# A minibinder against an HPt domain from a Rhodospirillaceae bacterium

The starting design is a 69-residue helical minibinder that lays its first and third helices against the helices of an HPt domain-containing protein from a Rhodospirillaceae bacterium. Every structure and every effect on binding described here is predicted by computation, and none is measured.

Target sequence: MADDEPTFAEKLSALKRAYDEQLGGRIEALENAHQEIGGSGSNNNGEPALKVLLDLAHKLAGSAGTFGYKDLSTSALNLENRCQQLINDGHAPDADGMQELSELIAVCSRYATR

Starting binder: STPRELFERGAVAVIDAFLEGRPYTEADQEAIARGLDGYARMPPDNTENVRMGRTLLVMAADEIARAAQ

The predicted pose of the binder on its target:
């Protein structure tokens, strides 16, 4: 019987469901990385946590459009770009920079819910 | 294996790694590379499943390349 094994189409459907179910965890990871920037103070300029946030935003921006989350993809790209700018500055984000990251993450969180 | 079969096998390797919550093995990486080669040799196909499969392969290849940096 030709239809006994999962087809490429069936596996794609399972993947779409799994992606939807994981989005809350991906937003939480963004929030955790942001807190680590603020929690570490100026000792290390927050750079390790900024790089984590950058990587998470990059992955989210790259995948979200594929799974039908176009506005999330755009907002994750904005977050990624700001993280890269802050890393390039070479110093800890100030209070305005930290607030801007918080707002960008909140936008992502809003678009991650369907 | 036909170009279409290589493409689908590569895309399935990405899907399976994601669903199983595991990193890409060397066999996965080879299947992904061959899947991209298969896609390049297929006739043009704008169906949603092929567009998504291609996007998955490109995304996985990018992740593999970044991990190798």
């Amino acid at each position: 019987m030709a239809d006994d094994e999962p087809t490429f189409a069936e596996k794609l459907s399972a993947l779409k469901r799994a992606y939807d179910e994981q989005l809350g965890g991906r937003i939480e990871a963004l929030e955790n990385a942001h807190q680590e920037i603020g929690g570490s103070g100026s000792n290390n300029n927050g750079e390790p946590a900024l790089k984590v946030l950058l990587d998470l935003a990059h992955k989210l921006a790259g995948s979200a459009g594929t799974f039908g989350y176009k506005d999330l993809s755009t907002s994750a790209l904005n977050l990624e770009n700001r993280c890269q700018q802050l890393i390039n500055d070479g110093h800890a984000p100030d209070a305005d920079g930290m607030q801007e990251l918080s707002e960008l993450i909140a936008v992502c969180s809003r678009y991650a819910t369907r | 294996s036909t170009p279409r079969e290589l493409f689908e096998r590569g895309a399935v390797a990405v899907i399976d790694a994601f669903l199983e919550g595991r990193p890409y093995t060397e066999a996965d990486q080879e299947a992904i590379a061959r899947g991209l080669d298969g896609y390049a040799r297929m006739p043009p196909d704008n169906t949603e499943n092929v567009r998504m499969g291609r996007t998955l392969l490109v995304m996985a290849a990018d992740e593999i390349a970044r991990a190798a940096q």

The binder's helix 1 runs along the target from Phe8 to Gln22, with binder Asp16 forming a salt bridge to target Lys11. Helix 3 covers target Leu12, Leu15, Thr66 and Phe67 and reaches as far as Asp55 and His58. Each mutant is compared with the parent sequence, meaning the best design up to that point.

## Position 15 and the end of helix 3

Binder Ile15 sits in the middle of helix 1's contact face, against target Phe8, Lys11, Leu12 and Leu15. The mutant Ile15→Leu is predicted to bind more weakly. It cannot be placed on the target with confidence. Since leucine is just as large and as hydrophobic, the difference probably lies in shape: isoleucine branches right next to the backbone, at the β-carbon.

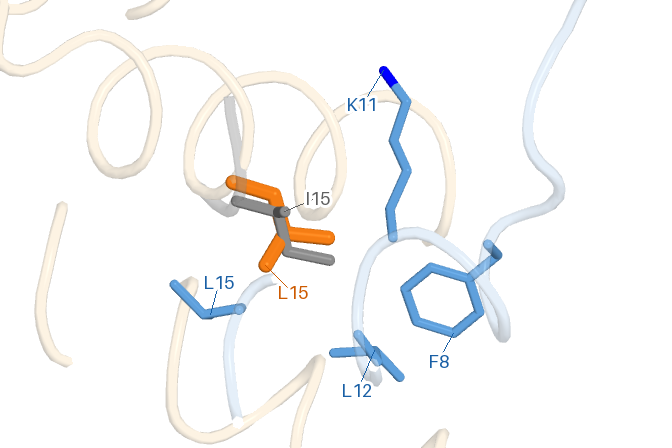
Ile15→Leu beside target Phe8, Lys11, Leu12 and Leu15, with the old side chain gray, the new one orange and target residues blue. Throughout, dashed lines are the polar contacts of just the one model drawn; the description keeps to bonds found in a majority of the models.

Ile15→Thr puts a smaller, more polar residue against the same patch. Predicted binding is about the same, so isoleucine stays. Threonine keeps target Lys11 and Leu15 but gives up Phe8 and Leu12. It too is β-branched, which may be why it can stand in.

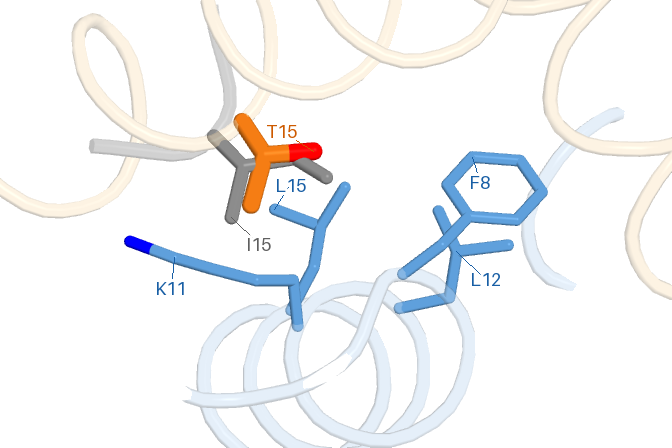
Ile15→Thr with target Phe8, Lys11, Leu12 and Leu15.

Near the end of helix 3, binder Arg66 forms a salt bridge with target Asp55 and rests on His58. Arg66→Lys leaves predicted binding essentially unchanged and is not kept. The lysine makes no lasting contact, suggesting that this peripheral salt bridge contributes little here.

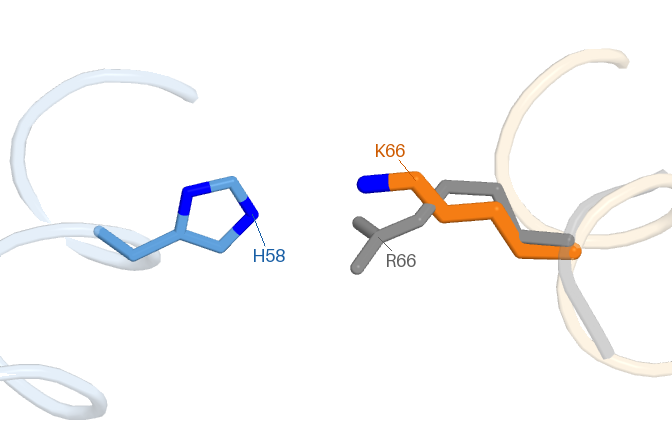
Arg66→Lys near target His58, with the old binder superimposed on the new pose.

## The end of helix 1 and the stretch beyond

Binder Phe18 lies against target Leu15, Ala18, Tyr19 and Gln22. With Phe18→Tyr, the model shows no real change in binding, and the parent sequence stands. Tyrosine touches target Leu15 and Phe67 and hydrogen-bonds to Gln22, while binder Leu19 loses target Ala14. The gains and losses may simply cancel.

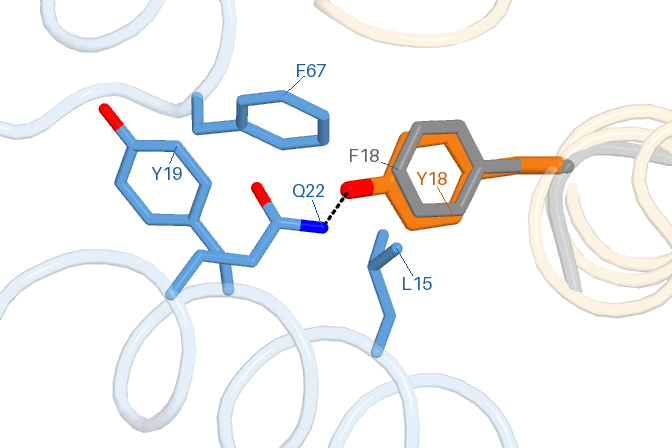
Phe18→Tyr among target Leu15, Tyr19, Gln22 and Phe67, with the old binder superimposed on the new pose.

Phe18→Arg replaces the same ring, together with Thr25→Ser at a binder loop position with no steady target contact. This mutant is predicted to bind more tightly and becomes the parent sequence. Of the ring's partners, Arg18 keeps only target Leu15, and Ser25 remains out of contact. An aromatic ring is evidently dispensable, but the contacts do not explain the gain, and neither mutation can be credited alone.

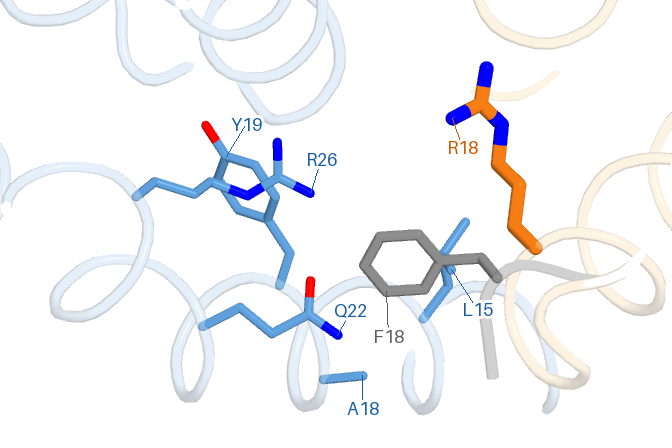
Phe18→Arg with target Leu15, Ala18, Tyr19, Gln22 and Arg26.

Gln29→Leu changes a residue on the binder's helix 2 that does not engage the target. Weaker binding is predicted, and glutamine is retained. The leucine makes no contact either, though binder Asn49 loses a contact with target Phe8. Any effect is presumably indirect, through the binder's own fold.

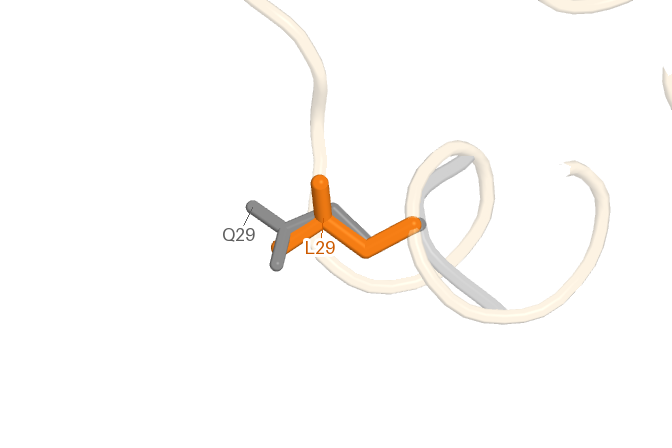
Gln29→Leu, with no target residue close enough to be drawn.

## The middle of helix 3 and the supporting helices

Glu5→Asp, at a helix 1 position with no steady target contact, comes with Leu56→Tyr, where the binder's leucine nestles against target Leu15 and Thr66. The pair is predicted to bind much more weakly and is dropped. No reliable pose emerges. A bulky polar ring crowding the interface is the likelier cause, although the two mutations are not separated.

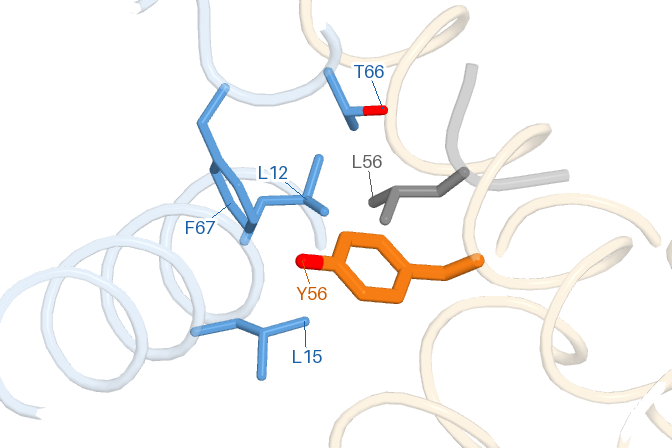
Leu56→Tyr with target Leu12, Leu15, Thr66 and Phe67.

One turn along, binder Met59 only grazes target Thr66 in the parent sequence. Met59→Glu is predicted to bind more tightly, and it is carried forward. The glutamate hydrogen-bonds to Thr66, even as binder Arg18 loses target Leu15. A carboxylate plausibly suits this polar stretch of the target better than a loosely placed methionine.

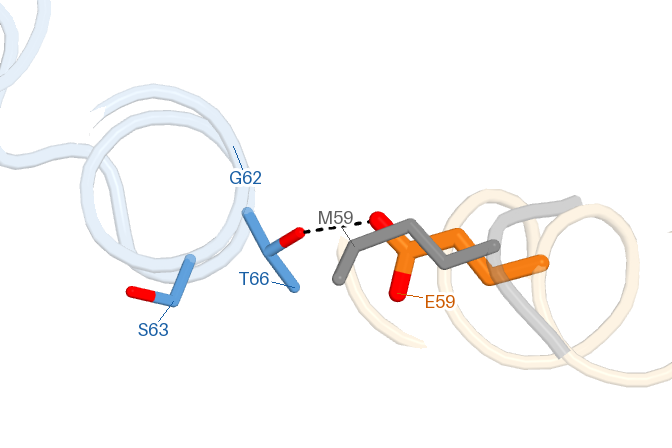
Met59→Glu beside target Gly62, Ser63 and Thr66.

Back on helix 2, Ala33→Arg alters a binder residue that makes no regular contact. The prediction for binding hardly moves, so alanine remains. The arginine finds no partner on the target, which probably explains the indifference.

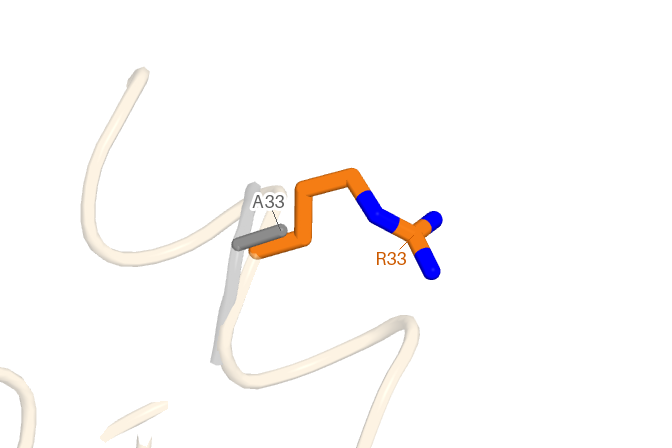
Ala33→Arg, with no target residue near enough to appear.

## Around target Phe8 and Thr66

Binder Ala11 on helix 1 touches target Phe8. Ala11→Asn makes no appreciable difference to predicted binding and is left behind. Asparagine still meets the ring, while neighboring binder Val12 loses it, so there seems to be room for a modest polar side chain but no benefit.

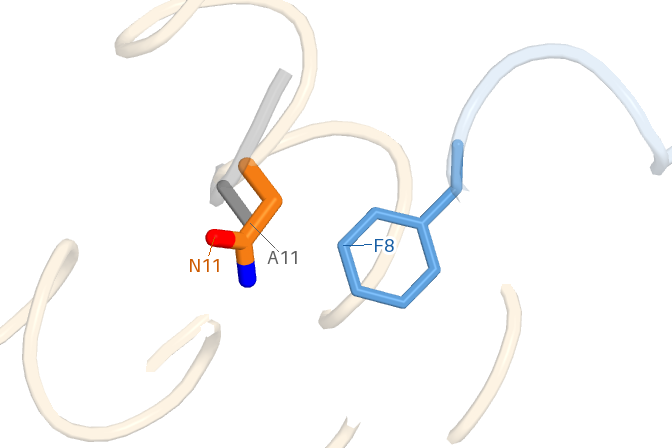
Ala11→Asn against target Phe8.

Thr55→Gly removes a binder side chain on helix 3 that rests on target Thr66. Tighter binding is predicted, making this mutant the new parent sequence. Glycine scarcely reaches Thr66, and binder Arg51 loses its hydrogen bonds to the backbone of target Gly65 and Thr66. However, binder Glu59 now settles against target Gly62 and Ser63, and binder Arg18 regains target Leu15. Glycine usually costs a helix some stability, but here the freed space may let helix 3 sit closer.

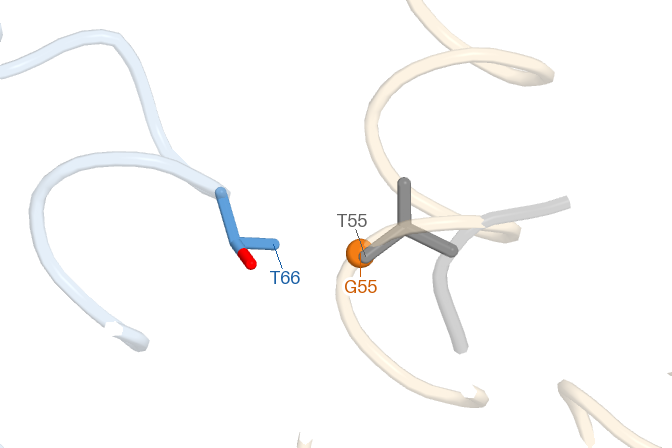
Thr55→Gly next to target Thr66.

Ala11→Leu and Ile15→Gln together change the binder's alanine on target Phe8 and its isoleucine on Phe8, Lys11, Leu12 and Leu15. The mutant is predicted to bind far more weakly and is set aside. Its position on the target becomes uncertain. Glutamine is polar and lacks the β-branch, though crowding by the new leucine could also contribute.

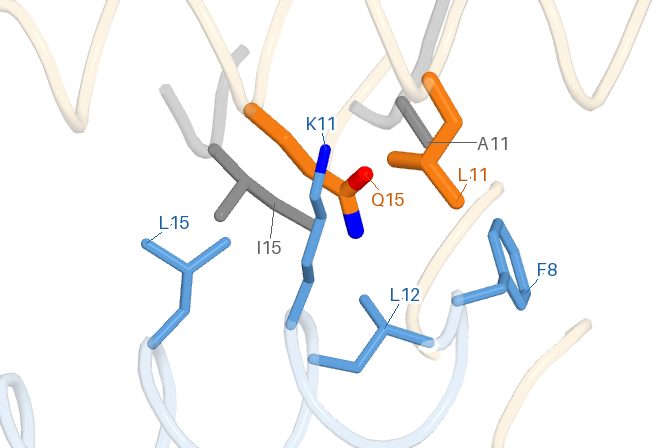
Ala11→Leu and Ile15→Gln with target Phe8, Lys11, Leu12 and Leu15.

Phe7→Tyr modifies a binder ring that touches target Phe8, and it is combined with Arg66→Lys at the contact with target Asp55 and His58. This combination is expected to bind more weakly, so the parent sequence is unchanged. Tyrosine still meets Phe8, but lysine loses the salt bridge and only brushes His58. Lysine alone was neutral earlier, which casts suspicion on the tyrosine, although the parent sequence has changed since then.

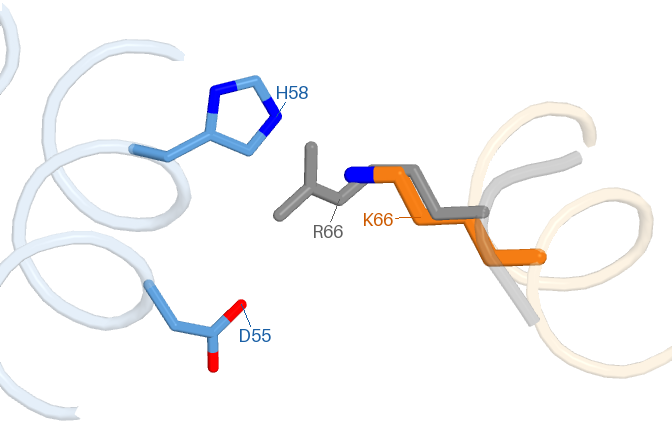
Arg66→Lys with target Asp55 and His58.

Ile15→Asp puts a charge at the binder position facing target Phe8, Lys11, Leu12 and Leu15, while Gly53→Val enlarges a helix 3 residue that just skims Phe8. Predicted binding is much weaker, and neither mutation is adopted. The binder takes up a different pose in which neither new residue holds a contact. A carboxylate among hydrophobic side chains is probably costly, and valine may add crowding.

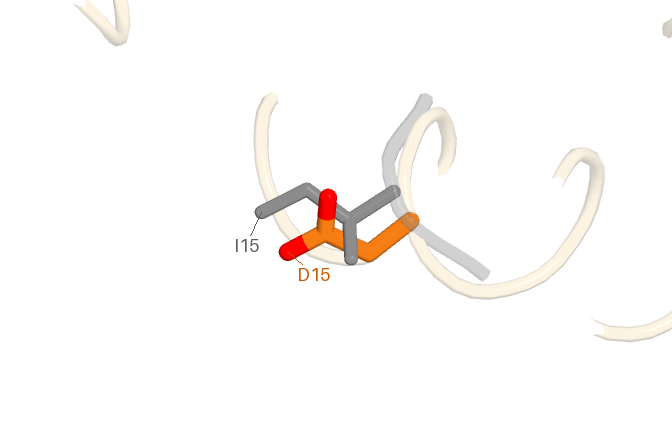
Ile15→Asp, with the old binder superimposed on the new pose and no target residue close enough to be drawn.

Glu8→Val replaces a binder glutamate lying against target Phe8, and Ile15→Thr again shortens the isoleucine on the neighboring patch. The model has this mutant binding more weakly, and it is not taken further. Valine keeps Phe8, while threonine again holds only target Lys11 and Leu15. The earlier tolerance of threonine hints that valine, a poorer helix former, is responsible, but it is not tested alone.

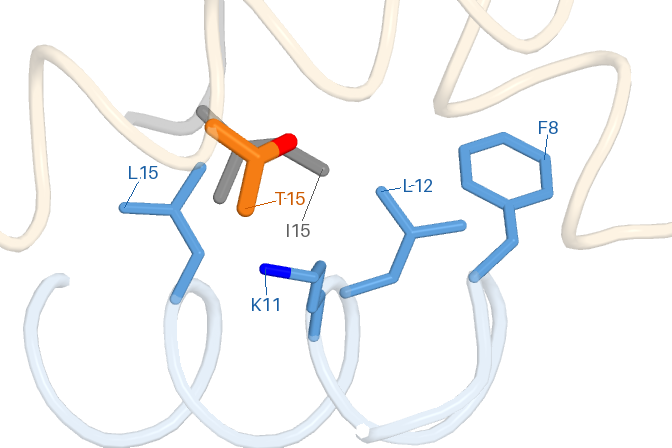
Ile15→Thr beside target Phe8, Lys11, Leu12 and Leu15.

Glu8→Phe places an aromatic ring at that same contact with target Phe8. It is predicted to bind more weakly, so glutamate stays. The ring touches target Asp4, Glu5 and Phe8, but binder Phe7 loses target Phe8 and binder Asn49 loses target Leu12. The added contacts seem to come at the expense of existing packing.

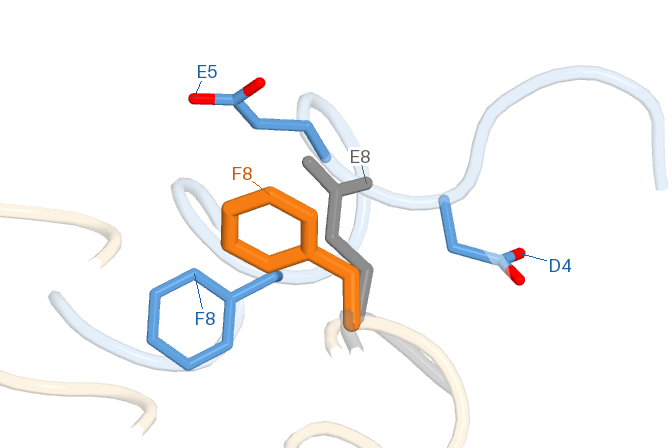
Glu8→Phe with target Asp4, Glu5 and Phe8.

## What this target wants from a binder

The best design carries Phe18→Arg, Thr25→Ser, Thr55→Gly and Met59→Glu. It is predicted to bind far more tightly than the starting design, with a confidently modelled interface.

Final binder: STPRELFERGAVAVIDARLEGRPYSEADQEAIARGLDGYARMPPDNTENVRMGRGLLVEAADEIARAAQ

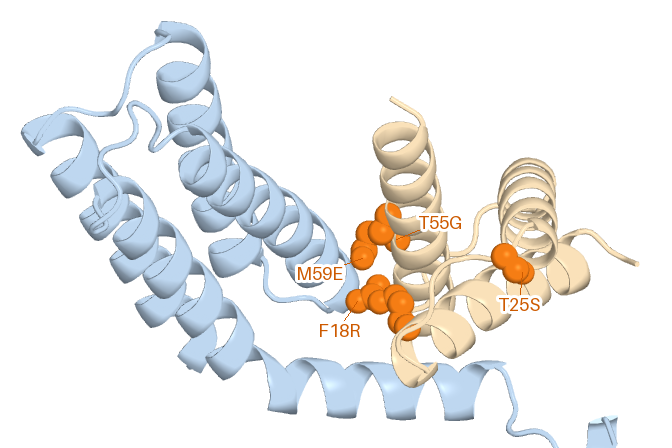
The final complex, with the target pale blue, the binder pale orange and side chains that differ from the start shown as orange spheres.

The predictions favor a hydrophobic center over target Phe8, Leu12 and Leu15, supplied by binder Phe7, Ile15, Met52 and Leu56. Position 15 appears to need an uncharged, β-branched side chain, with isoleucine the safest choice. Around target Gly62, Ser63 and Thr66, they favor glycine at binder position 55 and a hydrogen-bonding glutamate at 59.

At the edges, the modelled binder keeps salt bridges from Asp16 to target Lys11 and from Arg66 to target Asp55, though the latter was dispensable in the starting design. Binder position 18 accepts arginine despite the like charge of nearby target Arg26.

The predictions argue against leucine at binder positions 15 and 29 and phenylalanine at 8. On the less certain evidence of paired mutations, they also disfavor glutamine or aspartate at 15, valine at 8 and tyrosine at 7 or 56.